# Shaping a nanobody against a sulfur carrier protein

The target is the molybdopterin synthase sulfur carrier subunit from Bacillales.

Target sequence: MNKVLLFAHLKEIAGQSSLEIDAAGQTVQSVRDTLVASLGNLDGVMIAVNEEFATDEIVIQAGDEIALIPPVSGG

Starting nanobody, numbered sequentially rather than by an antibody scheme: QLQLVESGGGLVQAGGSLRLSCTASGSAYAMGWFRQGPGKEREFVAYITTKSGGTYYADSVKGRFTISRDNAKNTLYLQMNSLKSEDTAVYYCAALTRDSDNPYDVWGKGTRVTVSS

Computed backbone of the complex, before any changes:
């Protein structure tokens, strides 16, 4: 399982500050695609994995913490 | 309530340097800098994560600006080198909080940087 931290307008959309998903073995890009249905467009959102900013091809591992960090002006 | 106070803005000639500071009253997941130039939208400059210190920079400032943090003082810095006239803007400190009572990011009041050519 992976904890997904939500910031800015994403907290409001979800009604909570985090989600749990099973993303082990998925890329960061695959996680974006999966979450669009619940969070909307994530194209400008920066993603950090365990507090290190990640490119879309990084593979998520079990227990990784994923942060969705939108640009403040590009909500 | 987390509060952010920026300082260090001023007038500087092109090619010069400035260091901005932002003192935070509490904890955050990440802190960063944004800026708004005359007649422009606010744009991202840099972020740093609080525990690991992972950094991310906008392409326009990469190699010239350095974000850093002094954990003991709970202070965020932006070292700006090789300044250009297009860097003229109000610079805002921002924090991403884990506080569930605040659904939005926290912002400072801004500090003005003017780069004269």
């Amino acid at each position: 399982m992976n904890k997904v931290l939500l910031f800015a307008h994403l907290k409001e959309i979800a009604g909570q500050s985090s989600l749990e998903i099973d993303a082990a073995g998925q890329t960061v890009q695959s996680v974006r695609d999966t979450l669009v249905a619940s969070l909307g467009n994530l194209d400008g959102v920066m993603i950090a994995v365990n507090e290190e900013f990640a490119t879309d091809e990084i593979v998520i591992q079990a227990g990784d913490e994923i942060a969705l960090i939108p640009p403040v002006s590009g909500g | 309530q987390l509060q952010l106070v920026e300082s260090g803005g001023g007038l500087v000639q092109a090619g010069g340097s400035l260091r901005l500071s932002c003192t935070a009253s509490g904890s955050a997941y990440a802190m960063g800098w944004f800026r708004q130039g005359p007649g422009k939208e606010r744009e991202f400059v840099a972020y740093i994560t609080t525990k690991s210190g992972g950094t991310y920079y906008a392409d326009s400032v990469k190699g010239r600006f350095t974000i850093s943090r002094d954990n003991a003082k709970n202070t965020l810095y932006l070292q700006m080198n090789s300044l250009k006239s297009e860097d003229t803007a109000v610079y805002y400190c921002a924090a991403l909080t884990r506080d569930s009572d605040n659904p939005y990011d926290v912002w400072g009041k801004g500090t003005r940087v003017t780069v004269s050519s």

Nothing here has been measured in a lab: every structure and every effect on binding is a model's prediction.

## The surface around the target's Phe7

The first variant is Y29W+R98K+N102Y+D105M. The binder's Tyr29 rests on the target's Leu5, Phe7, Glu51 and Ala67, Arg98 forms a salt bridge with Glu51, Asn102 hydrogen bonds through its backbone to Lys11, and Asp105 grazes Ala8 and Val72. The variant's predicted binding falls far below that of the start, which remains the working design. The model finds no reliable placement for it, so no contacts explain the loss.

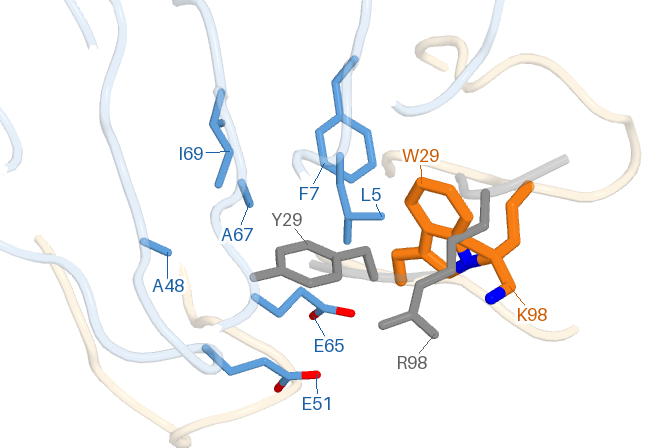
Y29W and R98K overlaid on the earlier pose, with old side chains in gray, new ones in orange, and target residues including Leu5, Phe7 and Glu51 in blue. Each close-up shows one of several predicted models, with close polar atoms joined by dashes; the text counts only contacts that most of the models share.

L96F+P103T changes the binder's Leu96, which lies against the target's Phe7 and Ile69, and Pro103, which brushes Ala8 and Lys11. The predicted outcome is essentially no change, and the variant is set aside. Phe96 keeps the same partners, while Thr103 gains packing and hydrogen bonds around the target's Leu6 and Ser17. But the binder shifts, and its Tyr29 leaves Leu5 and Phe7, so gains and losses may cancel.

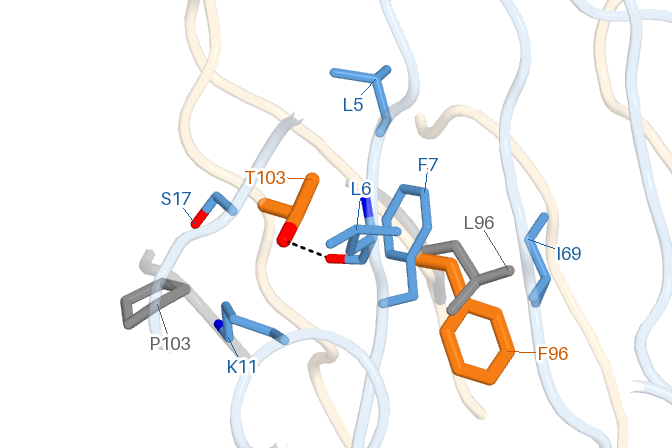
P103T and L96F near the target's Leu6, Phe7 and Ser17, with the old binder overlaid on the new pose.

## The target's Glu51 and Lys11

In T49I+K51R+N102D, the binder's original Thr49 hydrogen bonds to the target's Glu51 and touches Phe53, while the backbones of Lys51 and Asn102 bond to the target's Glu51 and Lys11, respectively. The modelled interface is likely better, and this becomes the working design. Ile49 keeps the packing without the hydrogen bonds, Arg51 forms a salt bridge with Glu51, and Asp102 only skims Lys11. A charge pair beside nonpolar packing plausibly outweighs the lost bonds, though no single change can be credited.

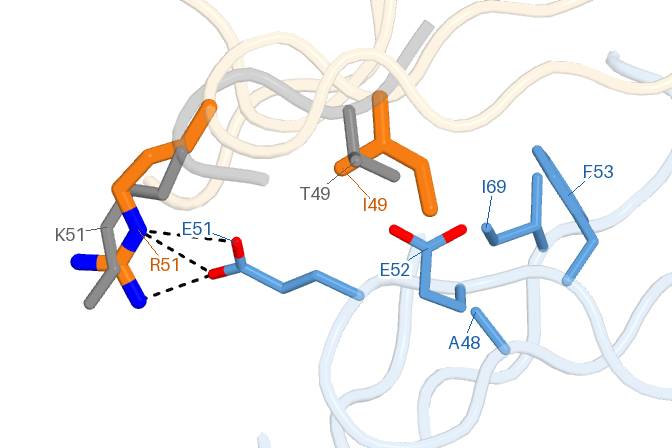
T49I and K51R beside the target's Glu51, Glu52 and Phe53.

L96F+P103A alters the binder's leucine on the target's Phe7 and Ile69, along with the proline near Ala8 and Lys11. In terms of predicted binding, it is a step backward, and is dropped. Phe96 finds no new partners, and Ala103 makes only glancing contact. The contacts do not explain the loss, though removing proline may loosen the loop.

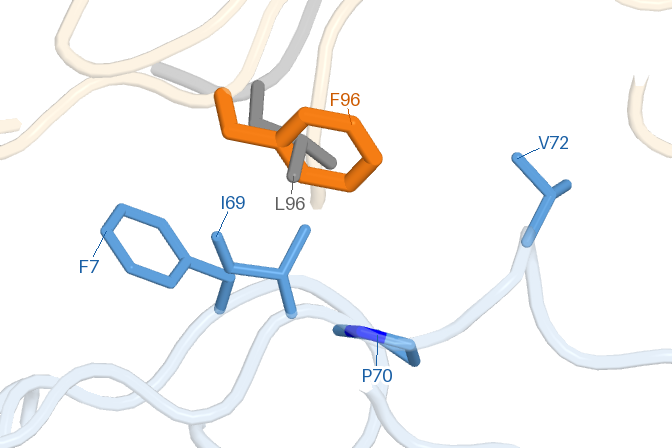
L96F among the target's Phe7, Ile69, Pro70 and Val72.

D99M+D102G replaces two binder aspartates that sit just within reach of the target's Lys11. This variant is predicted to underperform the working design by a wide margin, and has no dependable pose. The aspartates may offer Lys11 a favorable negative charge or help shape their loop, which glycine would make more flexible.

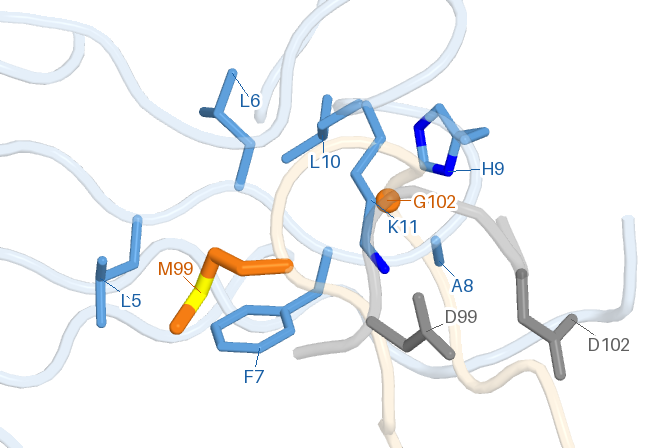
D99M and D102G overlaid on the earlier pose, near the target's Phe7, Ala8 and Lys11.

## The patch around the target's Phe53

Next comes Y47S+I49P+R51E. The binder's Tyr47 covers the target's Met46, Phe53 and Ile69 and bonds to the Pro70 backbone, Ile49 touches Glu51 and Phe53, and Arg51 pairs with Glu51. The computed outcome is a large loss, with no convincing bound arrangement. Any of the three could contribute: serine removes a broad ring, proline can distort a strand, and glutamate brings like charges together.

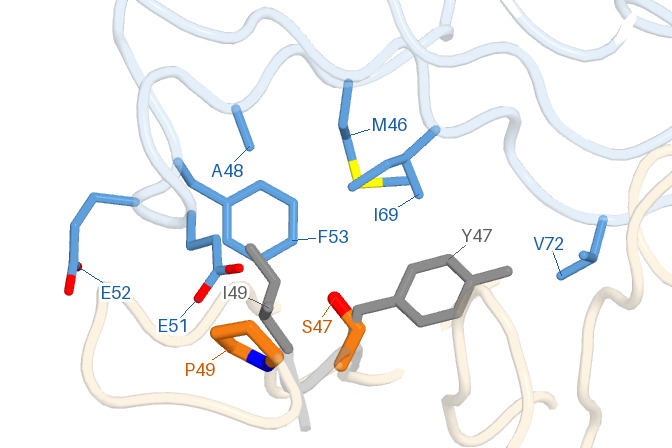
I49P and Y47S overlaid on the earlier pose, by the target's Met46, Phe53 and Ile69.

R51K+G54V+R98G+P103K changes the binder's salt-bridging Arg51 and three residues that make only light contact in the working design: Gly54 by the target's Glu52 and Phe53, Arg98 by Leu5, Phe7 and Lys11, and Pro103 by Ala8 and Lys11. The modelled interface is likely far worse, and the binder cannot be placed with confidence. Exchanging glycines and a proline may disturb the shapes of two loops at once.

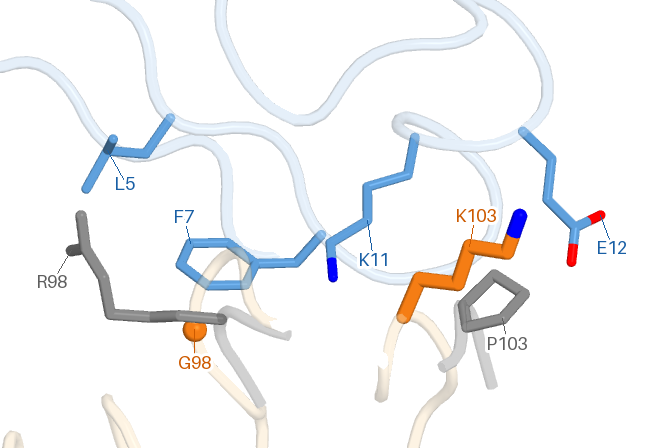
R98G and P103K near the target's Leu5, Phe7, Lys11 and Glu12.

I49H+R51N+T97D replaces the binder's Ile49 and Arg51, both on the target's Glu51, and Thr97, whose backbone bonds to Lys11. For predicted binding, this is a step down from the working design. His49 and Asn51 both hydrogen bond to Glu51, and Asp97 keeps the backbone bond, but the salt bridge is gone. Extra hydrogen bonds may be a poor trade for a charge pair and a nonpolar neighbor.

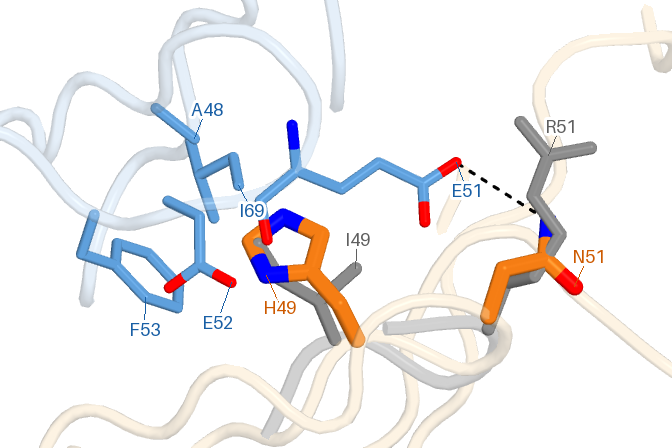
I49H and R51N beside the target's Glu51 and Phe53.

In S52K+T55Y+D99I, the binder's outgoing Ser52 bonds to the backbone of the target's Glu51, while Thr55 grazes Phe53 and Asp99 grazes Lys11. The variant's expected binding trails the working design badly. Lys52 still touches Glu51 but loses the bond, Tyr55 gains no real packing, and Ile99 has no lasting contact. A small hydroxyl probably suits position 52 better than a long chain, although losing Asp99 may also matter.

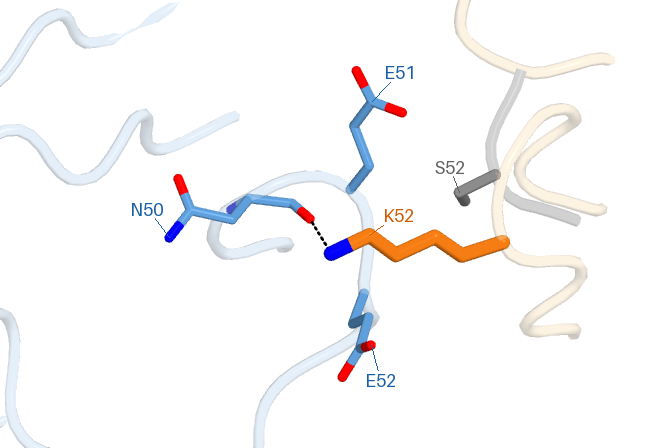
S52K next to the target's Asn50, Glu51 and Glu52.

G54S+T97V changes the binder's Gly54, at the edge of the target's Glu52 and Phe53, and Thr97, with its backbone bond to Lys11. The predicted outcome is an improvement, and both changes enter the working design. Ser54 lies against Glu52 and bonds to the Phe53 backbone. Val97 gives up the Lys11 bond and just brushes Phe7, while the binder's Asp99 gains a salt bridge with the target's Lys3. These new polar links may account for the gain, but the two changes are not tested apart.

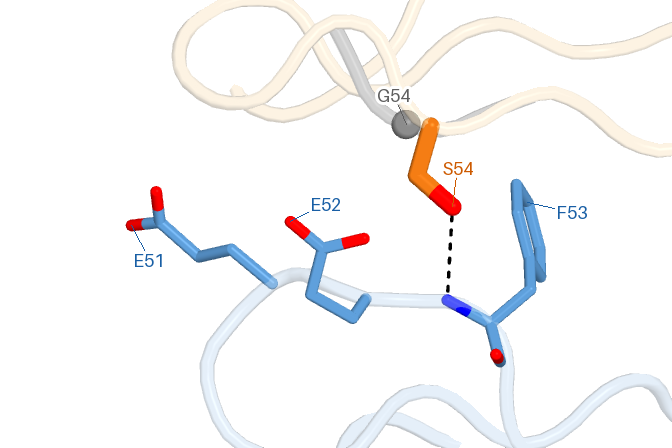
G54S beside the target's Glu51, Glu52 and Phe53.

I49T+R51K+S54G restores three starting residues where the binder's Ile49, Arg51 and Ser54 now hold the target's loop from Glu51 to Phe53. The computed interface is likely worse, so the working design stands. Thr49 recovers its hydrogen bonds to Glu51, but the salt bridge, the packing on Glu52 and the bond to Phe53 disappear. This suggests that the three newer residues are useful as a group.

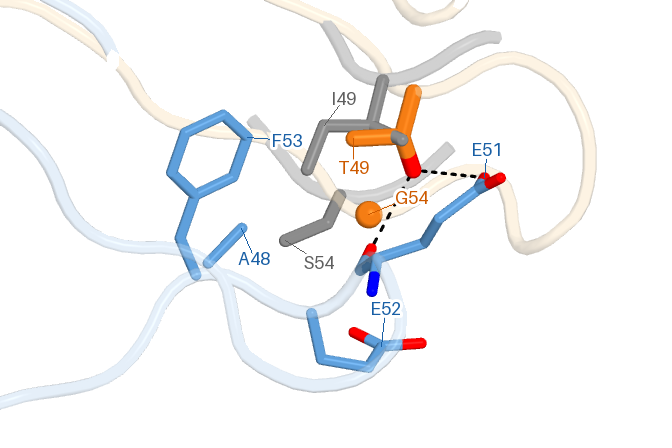
I49T and S54G by the target's Ala48, Glu51, Glu52 and Phe53.

## From the target's Ser17 across to Val72

In A30V+T50W+R98Y+Y104Q, the binder's Ala30 and Thr50 start without stable target contacts. Arg98 touches the target's Leu5 and forms salt bridges with Glu51 and Glu65, and Tyr104 skims Lys11. In terms of predicted binding, the variant is a step forward, and it becomes the working design.

Tyr98 lies on the target's Leu5, Phe7 and Ser17, and hydrogen bonds to both the side chain and backbone of Ser17. Gln104 bonds to the Ala8 backbone and rests against Lys11. Val30 makes only faint contact and Trp50 none that persists, so positions 98 and 104 offer the likeliest explanation, though indirect effects remain possible. Tyrosine seems suited to this spot, offering a ring to the nonpolar residues and a hydroxyl to their polar neighbor.

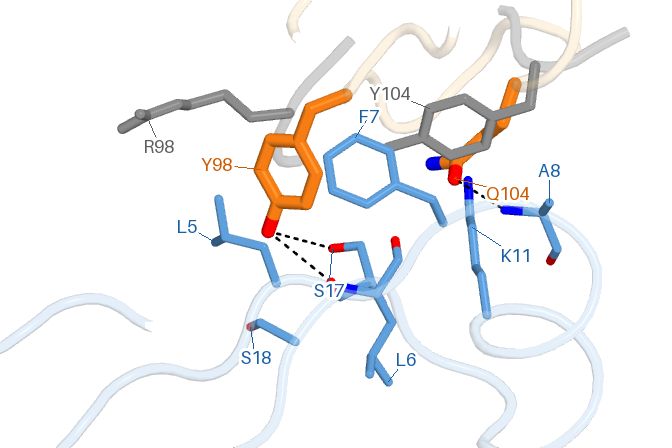
R98Y and Y104Q among the target's Leu5, Phe7, Ala8, Lys11 and Ser17.

I49M+L96F+Q104Y changes the binder's Ile49 on the target's Glu51 to Phe53, Leu96, now on Phe7 and Val72, and Gln104 on Ala8 and Lys11. The variant is predicted to underperform the working design. Met49 reaches Ala48 and Ile69 but leaves Glu52, Phe96 trades Val72 for Pro70, and Tyr104 makes no steady contact. The binder's Asp105 and Trp107 also leave Val72. Losing both that packing and the Ala8 bond may outweigh the new contacts.

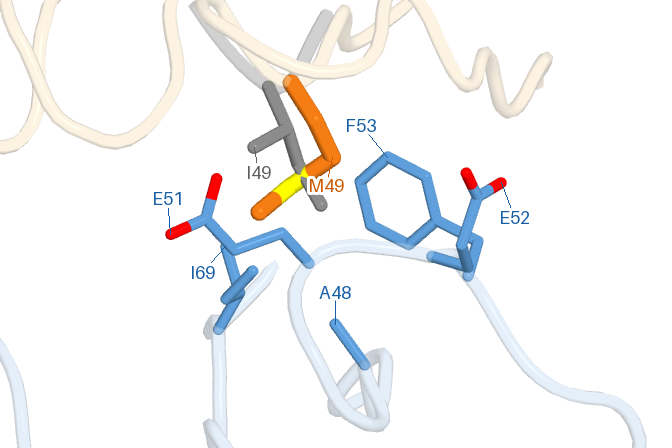
I49M among the target's Ala48, Glu51, Phe53 and Ile69.

I49N+T55S+Y98F replaces that same binder isoleucine, the threonine grazing the target's Phe53, and the tyrosine bonded to Ser17. The expected outcome for binding is a large loss. The binder shifts: Phe98 leaves Ser17 for Ala48, Glu51 and Ala67, and the binder's Tyr29 loses Leu5, Phe7 and Ala67. Asn49 bonds to the Phe53 backbone, and Ser55 has no stable contact. Without its hydroxyl tether, the ring at 98 may slide into Tyr29's place, although the other changes could also drive the shift.

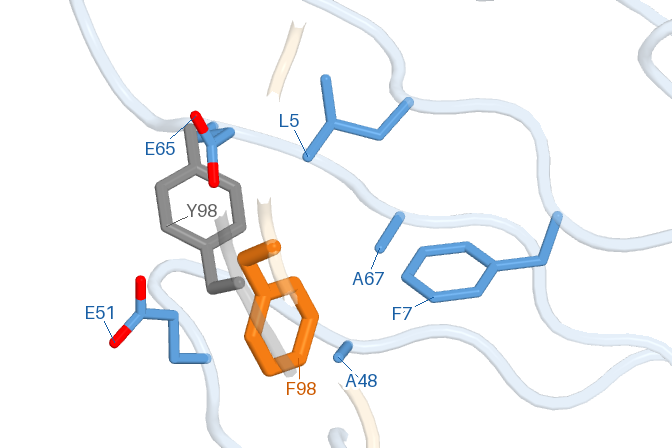
Y98F near the target's Leu5, Phe7 and Ala67, with the old binder overlaid on the new pose.

## The face around the target's Met46 and Ile69

Y47T+S54N+V97T alters the binder's Tyr47, which spans the target's Met46, Phe53, Ile69 and Pro70, along with Ser54, bonded to Glu52 and Phe53, and Val97, close to Phe7. The modelled interface is likely far worse than the working design's. Thr47 keeps Met46 and Phe53 but loses Ile69 and the Pro70 bond, Asn54 loses the Glu52 bond, and Thr97 stays peripheral. The binder's Tyr29 and Gln104 lose contacts too. Threonine is probably too short to stand in for tyrosine at 47.

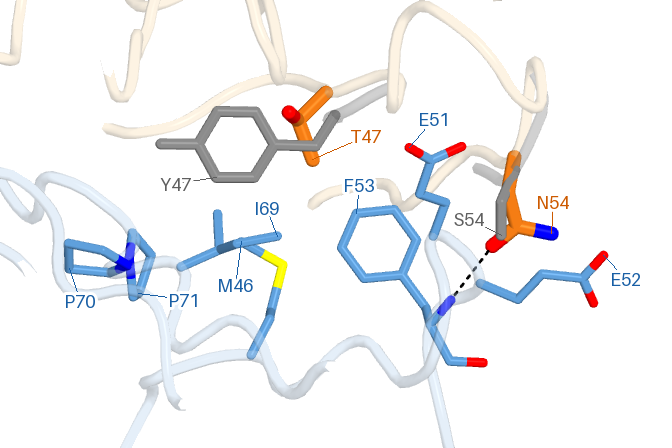
Y47T and S54N by the target's Met46, Glu52, Phe53, Ile69 and Pro70.

Y29L+Y56L+L96N+Q104N changes the binder's Tyr29 on the patch around the target's Phe7, Tyr56 on Met46 and Phe53, Leu96 on Phe7 and Val72, and Gln104 on Ala8 and Lys11. In predicted binding, it is a long step backward, and no trustworthy pose emerges. Removing two rings and making Leu96 polar plausibly leaves too little to cover the target's nonpolar surface.

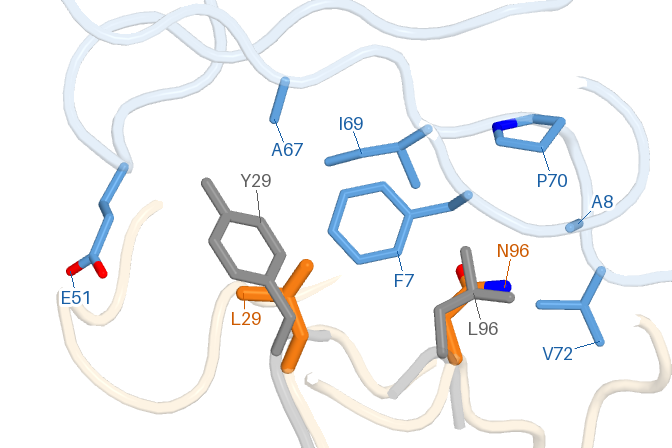
Y29L and L96N overlaid on the earlier pose, near the target's Phe7, Ile69 and Val72.

## What this target wants from a binder

The best design carries A30V+T49I+T50W+K51R+G54S+T97V+R98Y+N102D+Y104Q. It is predicted to bind far better than the start, with a confidently modelled interface.

Final sequence: QLQLVESGGGLVQAGGSLRLSCTASGSAYVMGWFRQGPGKEREFVAYIIWRSGSTYYADSVKGRFTISRDNAKNTLYLQMNSLKSEDTAVYYCAALVYDSDDPQDVWGKGTRVTVSS

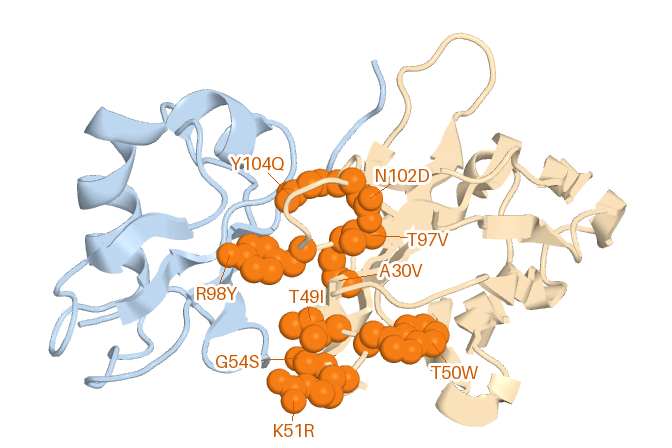
The final complex, with the target in pale blue, the binder in pale orange and side chains that differ from the start as orange spheres.

The predictions favor broad aromatic cover of the target's nonpolar face: the binder's Tyr29 over Leu5, Phe7, Ala67 and Ile69, and Tyr47 and Tyr56 over Met46 and Phe53. Tyrosines at 47 and 98 combine packing with hydrogen bonds to the target's Pro70 and Ser17. Leucine suits position 96, between Phe7 and Val72, while the binder's Phe34, Phe44 and Trp107 line the target's stretch from Pro71 to Ser73.

Along the target's loop from Glu51 to Phe53, the favored set is isoleucine at 49, arginine at 51 for the salt bridge, and small serines at 52 and 54 that bond to the target's backbone. Glutamine at 104 does similar work at Ala8.

Because every variant combines changes, the cautions are inferences. The predictions lean against shrinking the interface tyrosines, removing the hydroxyl at 98, enlarging Leu96 to phenylalanine, making Asp99 hydrophobic, or putting glycine at 98 or 102. They also discourage giving up Ile49 and Arg51 for residues that simply add hydrogen bonds.